Q: The target is a DNA-binding transcriptional regulator of the AcrR family.

Target sequence: MTRRTVSSRIGGRLPGVSHPRRPDPARRSERSRRAVLAAARELVTELGYAKVSIEAIAARAGVGKQTIYRWWPSKGAVIFDSFLELSEGGDGVRLPDTGDLEADLKTVMRATVAEFADPAFEAPIRALNLEIVGDPALAALYREKLAAPVDEAKKERLRSAQRAGQLAADADLDLVLEVLYAPLHQRWLHRAGPLTPEYADALVEAALRAFAP

Starting minibinder: MARAVTIAPFIAFLNRRVDSLEDASSAYIYRKLQQYVQIYLFAYLINSGDGGARRRDTVRKFEAIDRLLEDYRRGGERFDKERFRARLAEIAR

A model of the two together, with the target as the first chain:
Amino acid sequence: MTRRTVSSRIGGRLPGVSHPRRPDPARRSERSRRAVLAAARELVTELGYAKVSIEAIAARAGVGKQTIYRWWPSKGAVIFDSFLELSEGGDGVRLPDTGDLEADLKTVMRATVAEFADPAFEAPIRALNLEIVGDPALAALYREKLAAPVDEAKKERLRSAQRAGQLAADADLDLVLEVLYAPLHQRWLHRAGPLTPEYADALVEAALRAFAP
Amino acid sequence: MARAVTIAPFIAFLNRRVDSLEDASSAYIYRKLQQYVQIYLFAYLINSGDGGARRRDTVRKFEAIDRLLEDYRRGGERFDKERFRARLAEIAR
């Protein structure tokens, strides 16, 4: 009988001594999860992405396919997650805070347009984006594990600006970030125009007018 | 050519990006650089036609860069652009 995460209640109907106690289901489940991630990392390195299958990962890890699908709905998700085992700690992740919100945001946004305009990075990020579009589980991992720590740092900078009276105290900080970054992403995605420092500055200026105290 | 997603262009990209990030905290810089490593590594794995030996060597180099960044971050190291560039050159060899 297949067990994904075994949570057993002790019943009093059976002789307790004749049934060996099972290990802690949470600890067994975590061991299986790690085995799957290790298998995925090994196999993609050995075979390349195209040749890796969930079946091969399951066999290598010593689990059933359904155990993998419980945590990762797709091959892309499990392979991506296998390389994201970062140590914890977002402490100290901060954007520049010179006390001048406009200058600080222009610094960050100029760096952002430079990264998307750089041919050495633009092609890899488009390849990832194409994969994300077709894989909701991969998209969620990208957002939660890779993007979120930086996004929290961005929101903390904006909170500092609210405390300093440089941004509306009631501004929805998720919406502020959307106004700043969505036009850039749209321009990049559709190749709708150049990604320049002047464009980055214009986005910051527009957002600050919209959310002025 | 699939060489656009290889270690040498990535090293050049990182060298350009550290100039853009100078005013952020060291923790932010390390996190952004690790983001770049992970994005590029995944794109490499998706798009590369490399044989197993070259793929293994390339993955090892990406992981060495990530480990270097994580070691600096955990050690509380102030980001030092020239030290980082020297270590990138060593890893790339």

A: All structures and binding effects here are computed rather than measured, and may be mistaken.

Q: What do the binder edits F13M, Y36F and R55E do in the first round?

A: Predicted affinity falls sharply, so the starting design remains the template for further edits. In the binder's third helix, Arg55 hydrogen-bonds to the backbone of target Thr45 and Glu46. Glutamate loses those bonds and puts like charge near Glu46, a plausible cost. Met13 also gives up target Asp118, and Phe36 loses the hydrogen bond to target Glu115.

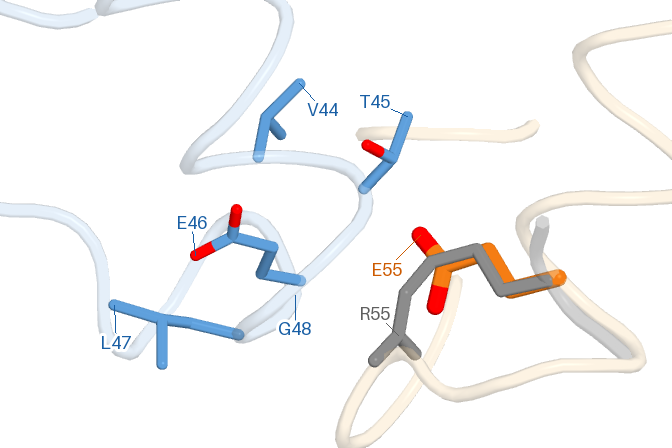
R55E near target Thr45, Glu46 and Gly48, with the old side chain gray, the new one orange and the target's residues blue. Here and below, any dashes link polar atoms that lie close in one sampled model; some don't hold up in repeat predictions, and the text doesn't count them.

Q: What about R17M, A24V, R56K and E63G?

A: This variant underperforms in silico and is dropped. Met17, in the first helix, still touches target Glu115 but cannot form arginine's salt bridge with Asp118. In the following loop, Val24 loses target Pro96. Lys56 keeps target Thr45, and Gly63 gives up only marginal contacts. No single cause is isolated.

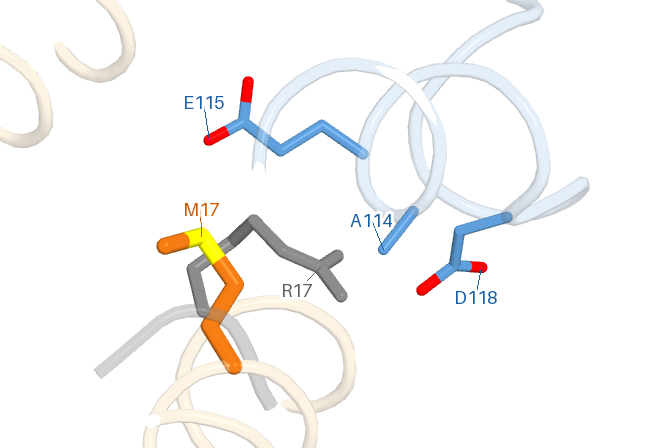
R17M beside target Glu115 and Asp118.

Q: And R16I, L45E, N47Y and R73A?

A: They come out far behind in the prediction, with no reliable pose, and are discarded. In the template, Leu45 of the second helix rests against target Val44 and Phe83, where a charge would probably be unwelcome. The edits also remove Arg16's salt bridge to target Asp118 and Arg73's hydrogen bonds to target Ser87 and Glu88.

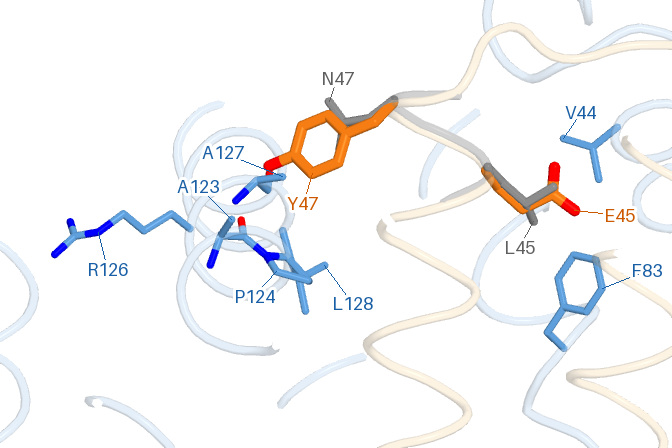
L45E and N47Y laid onto the template's pose, near target Val44, Phe83 and Ala127.

Q: How do Y40F and I46V fare?

A: The pair is predicted to improve binding and enters the template. Tyr40, in the second helix, hydrogen-bonds to the backbone of target Ala120 and touches Pro124. Phenylalanine trades that bond for packing across Ala120, Phe121 and Pro124, which may suit this nonpolar patch. Val46 retains target Tyr49 and Glu131. The credit cannot be divided between them.

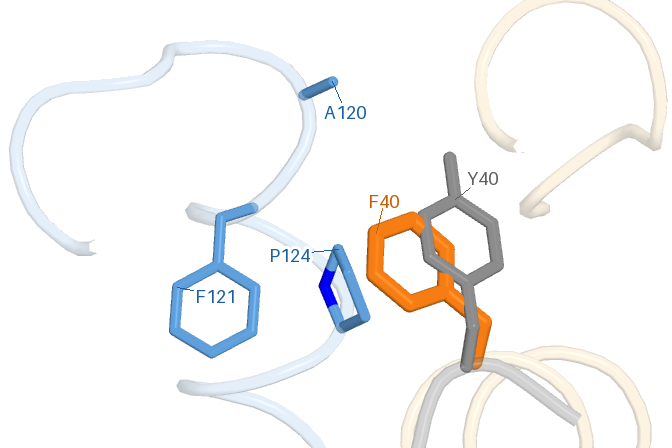
Y40F against target Ala120, Phe121 and Pro124.

Q: What follows from R31A, Q34E, Q38G and E63L?

A: The result is far inferior by the score, and the template stands. Arg31's hydrogen bonds to the backbone of target Ser87 and Gly89 disappear. Gly38 abandons glutamine's backbone bond to target Phe80 and its packing with Phe80, Phe83, Leu84 and Leu146. Emptying that site with a helix-weakening residue is a likely cost. Glu34 only grazes the target, and Leu63 keeps target Phe83.

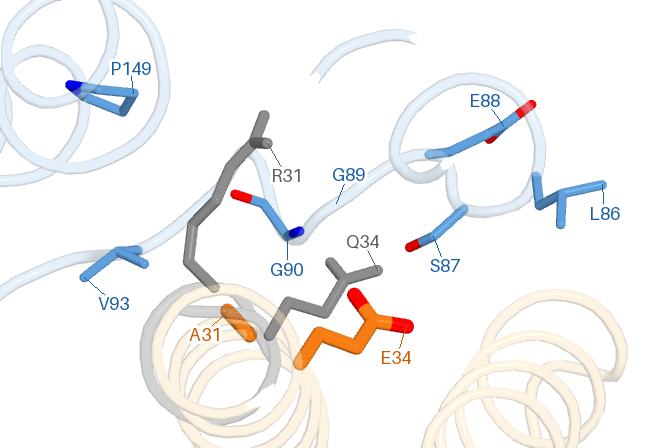
R31A and Q34E near target Leu86, Ser87, Gly89 and Val93.

Q: What happens with V5I, S20V and R31L?

A: Predicted affinity holds level, so none is kept. Ile5, near the binder's N-terminus, adds target Ala123 to Pro124, and Val20 settles against target Ala111. Leu31 keeps target Pro149 but loses the backbone hydrogen bonds. Small gains and losses may cancel.

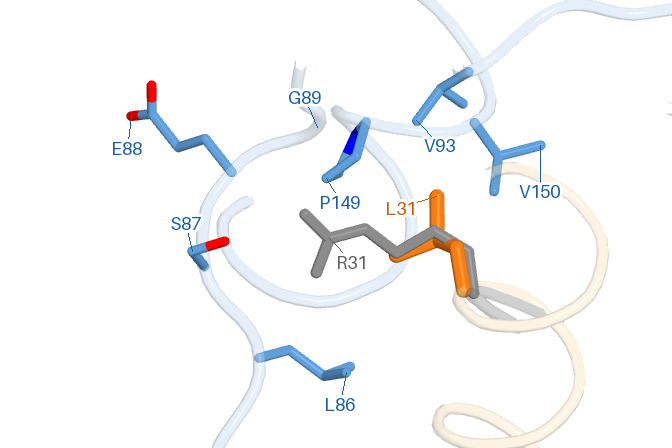
R31L near target Ser87, Gly89 and Pro149.

Q: And S20V with R3E?

A: The score is essentially unchanged, as is the template. Val20 again meets target Ala111, while Glu3 only brushes target Ala123. These peripheral contacts appear to add little.

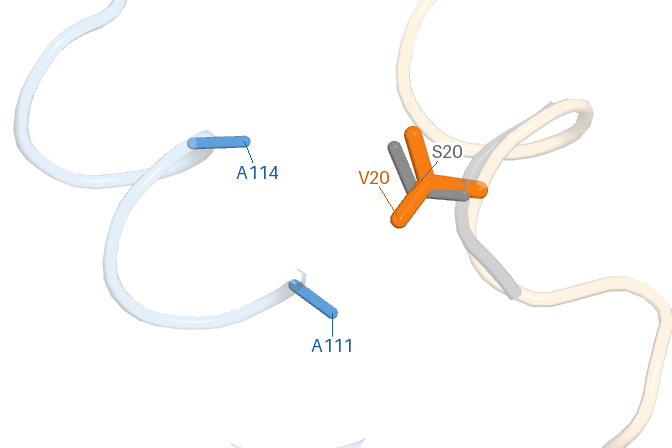
S20V beside target Ala111 and Ala114.

Q: What do Y36F and R73H do?

A: They tie with the template in silico and are left out. Phe36 still lies against target Glu115 and Phe121 without the hydroxyl's bond, and His73 loses arginine's bond to target Ser87. Neither bond looks essential, though a new salt bridge from binder Glu63 to target Arg41 may compensate. This points toward R55E or F13M as the first round's problem.

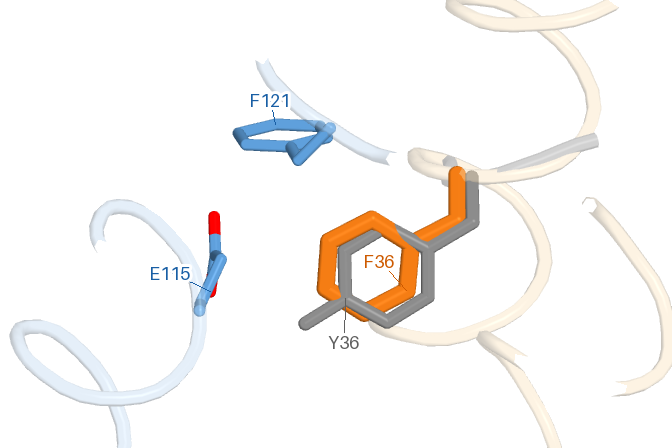
Y36F beside target Glu115 and Phe121.

Q: How about Y28F, F40L and F42W?

A: These are predicted to impair binding and are not adopted. Phe28 loses target Leu95 and Val150, and Leu40 retains only target Phe121. Tryptophan at 42 keeps target Phe80 and Leu128 but loses Tyr49, Glu131 and Leu138, perhaps because the larger ring fits poorly. Packing thins at every edited site.

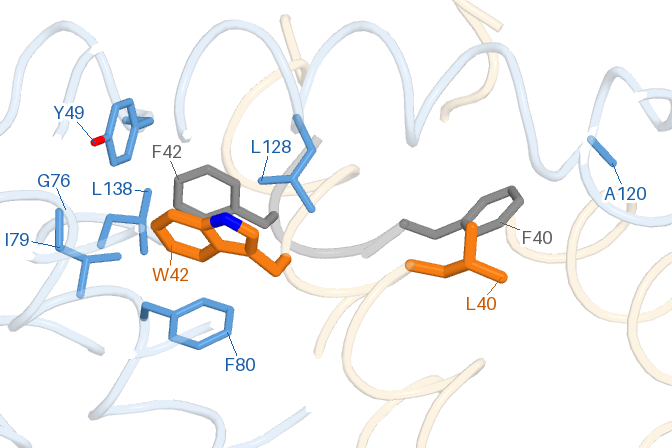
F42W and F40L with target Tyr49, Phe80, Ala120, Leu128 and Leu138.

Q: What comes of R3E, V5I, D23P and E70R?

A: Predicted affinity rises, and all four join the template. Pro23 adds target Thr107 to Pro96 and may stiffen the binder's loop. Arg70 reaches target Glu85, replacing a negative charge beside an acidic stretch. Ile5 adds target Ala123, while Glu3 makes no lasting contact. R3E and V5I each appeared in a neutral round, which hints at the other two without proving it.

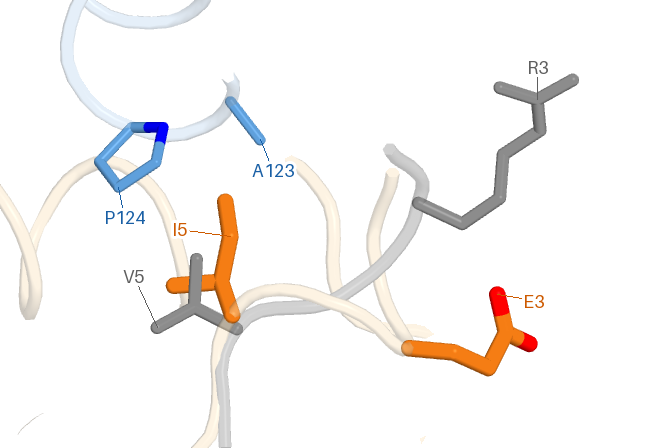
V5I and R3E near target Ala123 and Pro124.

Q: And R16S, Q35N, F40P and R70A?

A: The variant underperforms badly in silico and is set aside. Ser16 loses the salt bridge to target Asp118, and binder Arg17 loses its own too. Asn35 no longer bonds to the backbone of target Leu146, and Ala70 leaves target Glu85. Pro40 touches only target Pro124 and probably distorts the second helix.

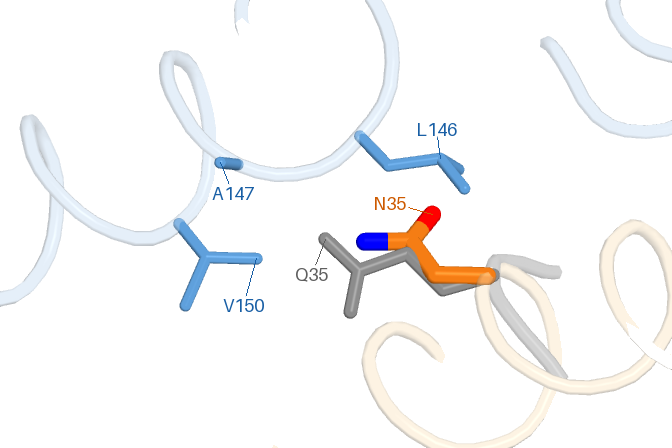
Q35N near target Leu146, Ala147 and Val150.

Q: What is the effect of A24F, R31L and D66G?

A: This design is superior by the score and becomes the template. Where alanine scarcely reached the target, Phe24 spreads over its Pro96, Thr107, Val108 and Ala111. Leu31 exchanges a backbone bond to target Gly89 for nonpolar contact with Val93 and Val150, keeping Pro149. Position 66 stays marginal. Since R31L appeared in a neutral round, Phe24 is the likelier contributor, though it is not isolated.

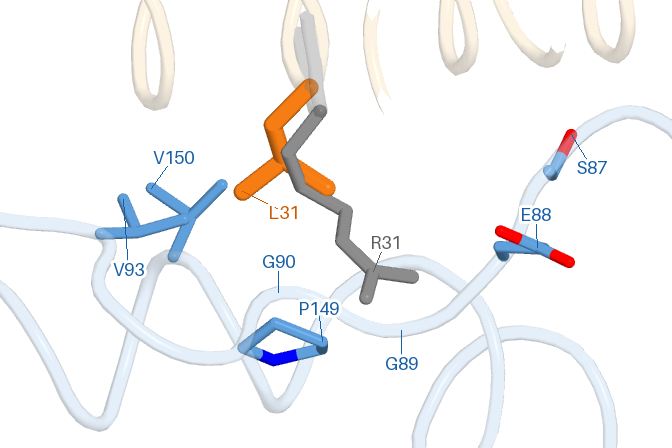
R31L among target Gly89, Val93, Pro149 and Val150.

Q: What about L31K, Q38F and F40M?

A: They come out behind in the prediction, leaving the template intact. Lys31 bonds to the backbone of target Ser87 and Gly89 but loses Val150. Phe38 keeps glutamine's packing partners and adds target Ser87, yet cannot hydrogen-bond to the Phe80 backbone. Met40 loses target Ala120. Position 38 may need its polar tip as well as bulk.

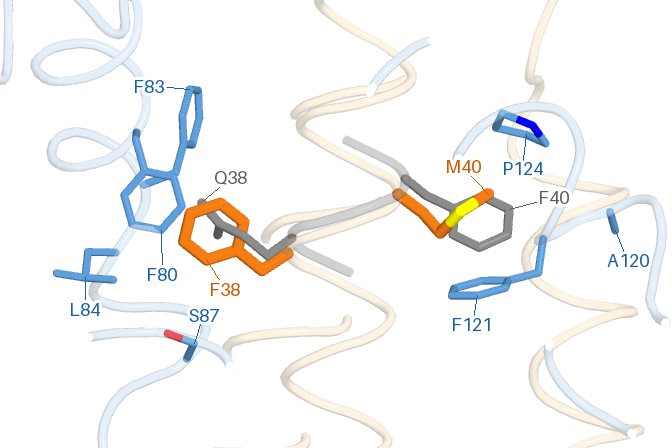
Q38F and F40M with target Phe80, Phe83, Leu84, Phe121 and Pro124.

Q: And L31K with E63L?

A: Predicted binding stays about the same, and neither is retained. Lys31 makes the same trade, while Leu63 touches target Phe83 as glutamate does. Lysine thus seems tolerable at 31, shifting suspicion for the previous round toward Q38F or F40M.

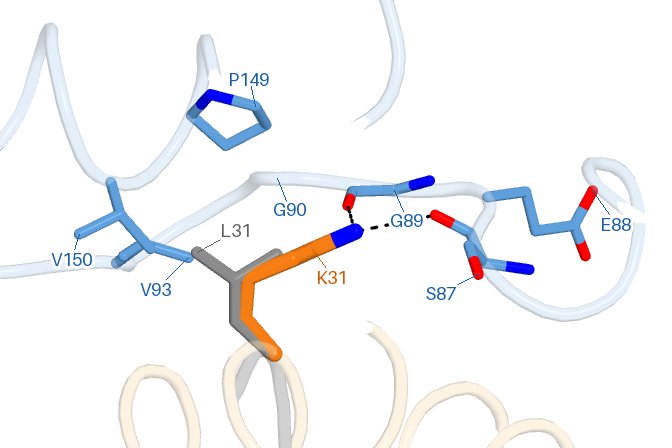
L31K near target Ser87, Gly89, Val93 and Pro149.

Q: How do F24H, V46P and R73L perform?

A: Predicted affinity drops steeply, so the template stays. The more polar His24 keeps only target Pro96, losing Thr107, Val108 and Ala111. Pro46 loses target Glu131 and may disturb the second helix. Leu73 gives up a backbone bond to target Gly89, though losing arginine here was tolerated before.

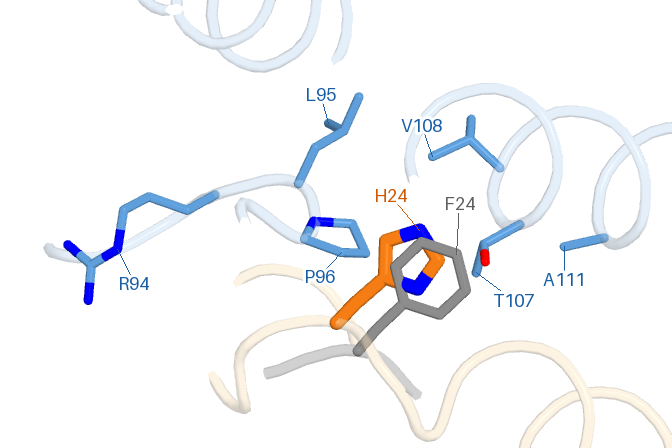
F24H near target Pro96, Thr107, Val108 and Ala111.

Q: What do Q35G, F40V and R73W bring?

A: The prediction is a draw, and they are not carried forward. Gly35 loses the bond to target Leu146, Val40 keeps target Phe121 and Pro124, and Trp73 lies against target Ser87 and Val93. New hydrogen bonds from binder Ser25 to target Gly92 and Arg94 may offset the losses. Neither Gln35 nor a ring at 40 appears indispensable.

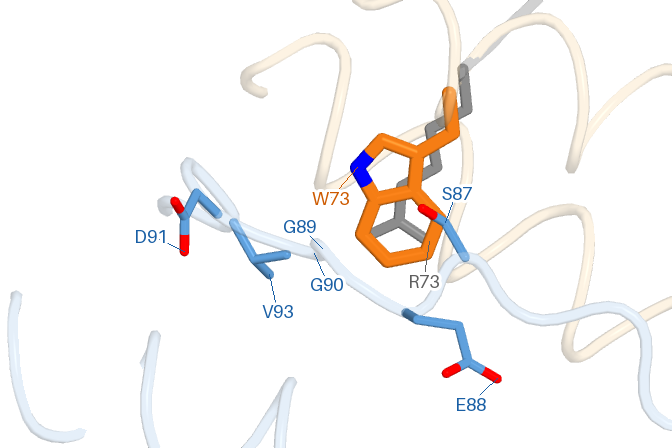
R73W near target Ser87, Gly89 and Val93.

Q: And P23D, L31K and F40Y?

A: They score on a par with the template, which is kept. Asp23 loses target Thr107, Lys31 loses target Val150, and Tyr40 regains its backbone bond to target Ala120 while losing Phe121. Reversing P23D and Y40F costs little here, so their earlier contributions remain uncertain. The contacts do not explain this tolerance.

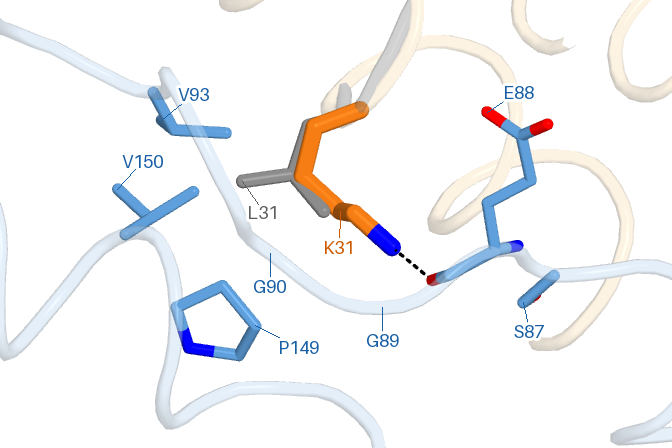
L31K beside target Val93, Pro149 and Val150.

Q: What happens with R17M, F24Y and Q35K?

A: Predicted affinity barely moves, and the template is unchanged. Met17 loses the salt bridge but touches target Glu115 and Asp118, so R17M alone may not explain the second round. Tyr24 covers target Leu95, Pro96 and Val108, suggesting that either six-membered ring serves. Lys35 exchanges its backbone bond for packing with target Tyr142, keeping Leu146.

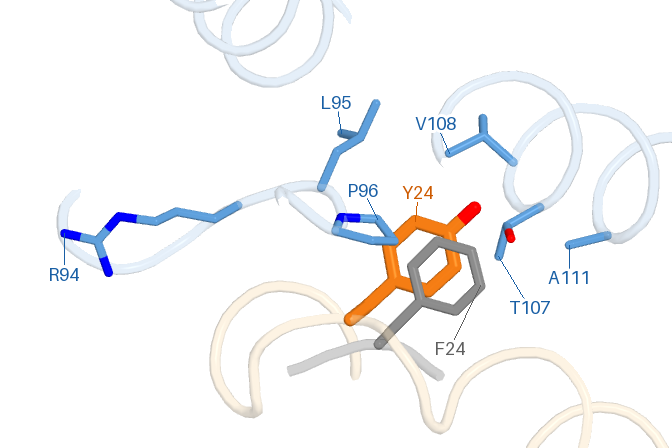
F24Y near target Leu95, Pro96 and Val108.

Q: Which design is best overall?

A: The template from round twelve, carrying R3E, V5I, D23P, A24F, R31L, Y40F, I46V, D66G and E70R. It far outperforms the start in silico, with a confidently predicted interface.

Final sequence: MAEAITIAPFIAFLNRRVDSLEPFSSAYIYLKLQQYVQIFLFAYLVNSGDGGARRRDTVRKFEAIGRLLRDYRRGGERFDKERFRARLAEIAR

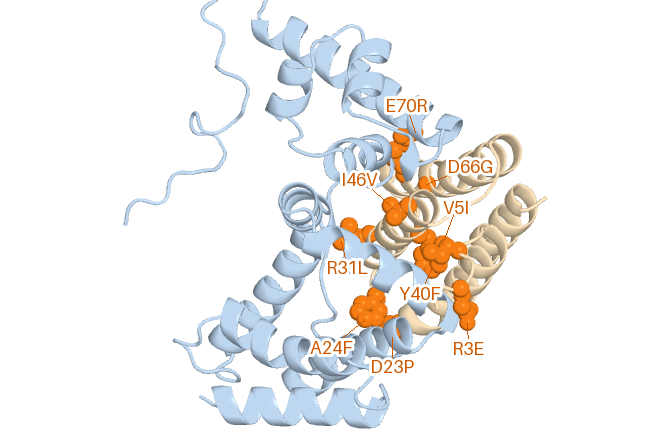
The final complex, with the target pale blue, the binder pale orange and side chains that differ from the start as orange spheres.

Q: What does this target want from a binder?

A: The predictions favor a largely nonpolar second helix: Ile39 against target Phe121 and Leu128, Phe42 among target Tyr49, Phe80 and Leu138, and Leu45 on target Val44 and Phe83. Glutamine suits 38, where it both packs and bonds to the target backbone. In the loop, they favor phenylalanine or tyrosine at 24, over target Pro96 and Val108.

At the edges, they favor Arg16 beside target Asp118, Arg55 at the backbone of target Thr45 and Glu46, and possibly Arg70 near target Glu85 and Glu88. Position 31 accepts leucine or lysine, 40 accepts phenylalanine, tyrosine or valine, and 17, 35, 36 and 73 show some latitude.

They disfavor designs with glutamate at 45 or 55, proline at 40 or 46, glycine or phenylalanine at 38, tryptophan at 42, or histidine at 24. Each came with other edits, so these cautions are inferences.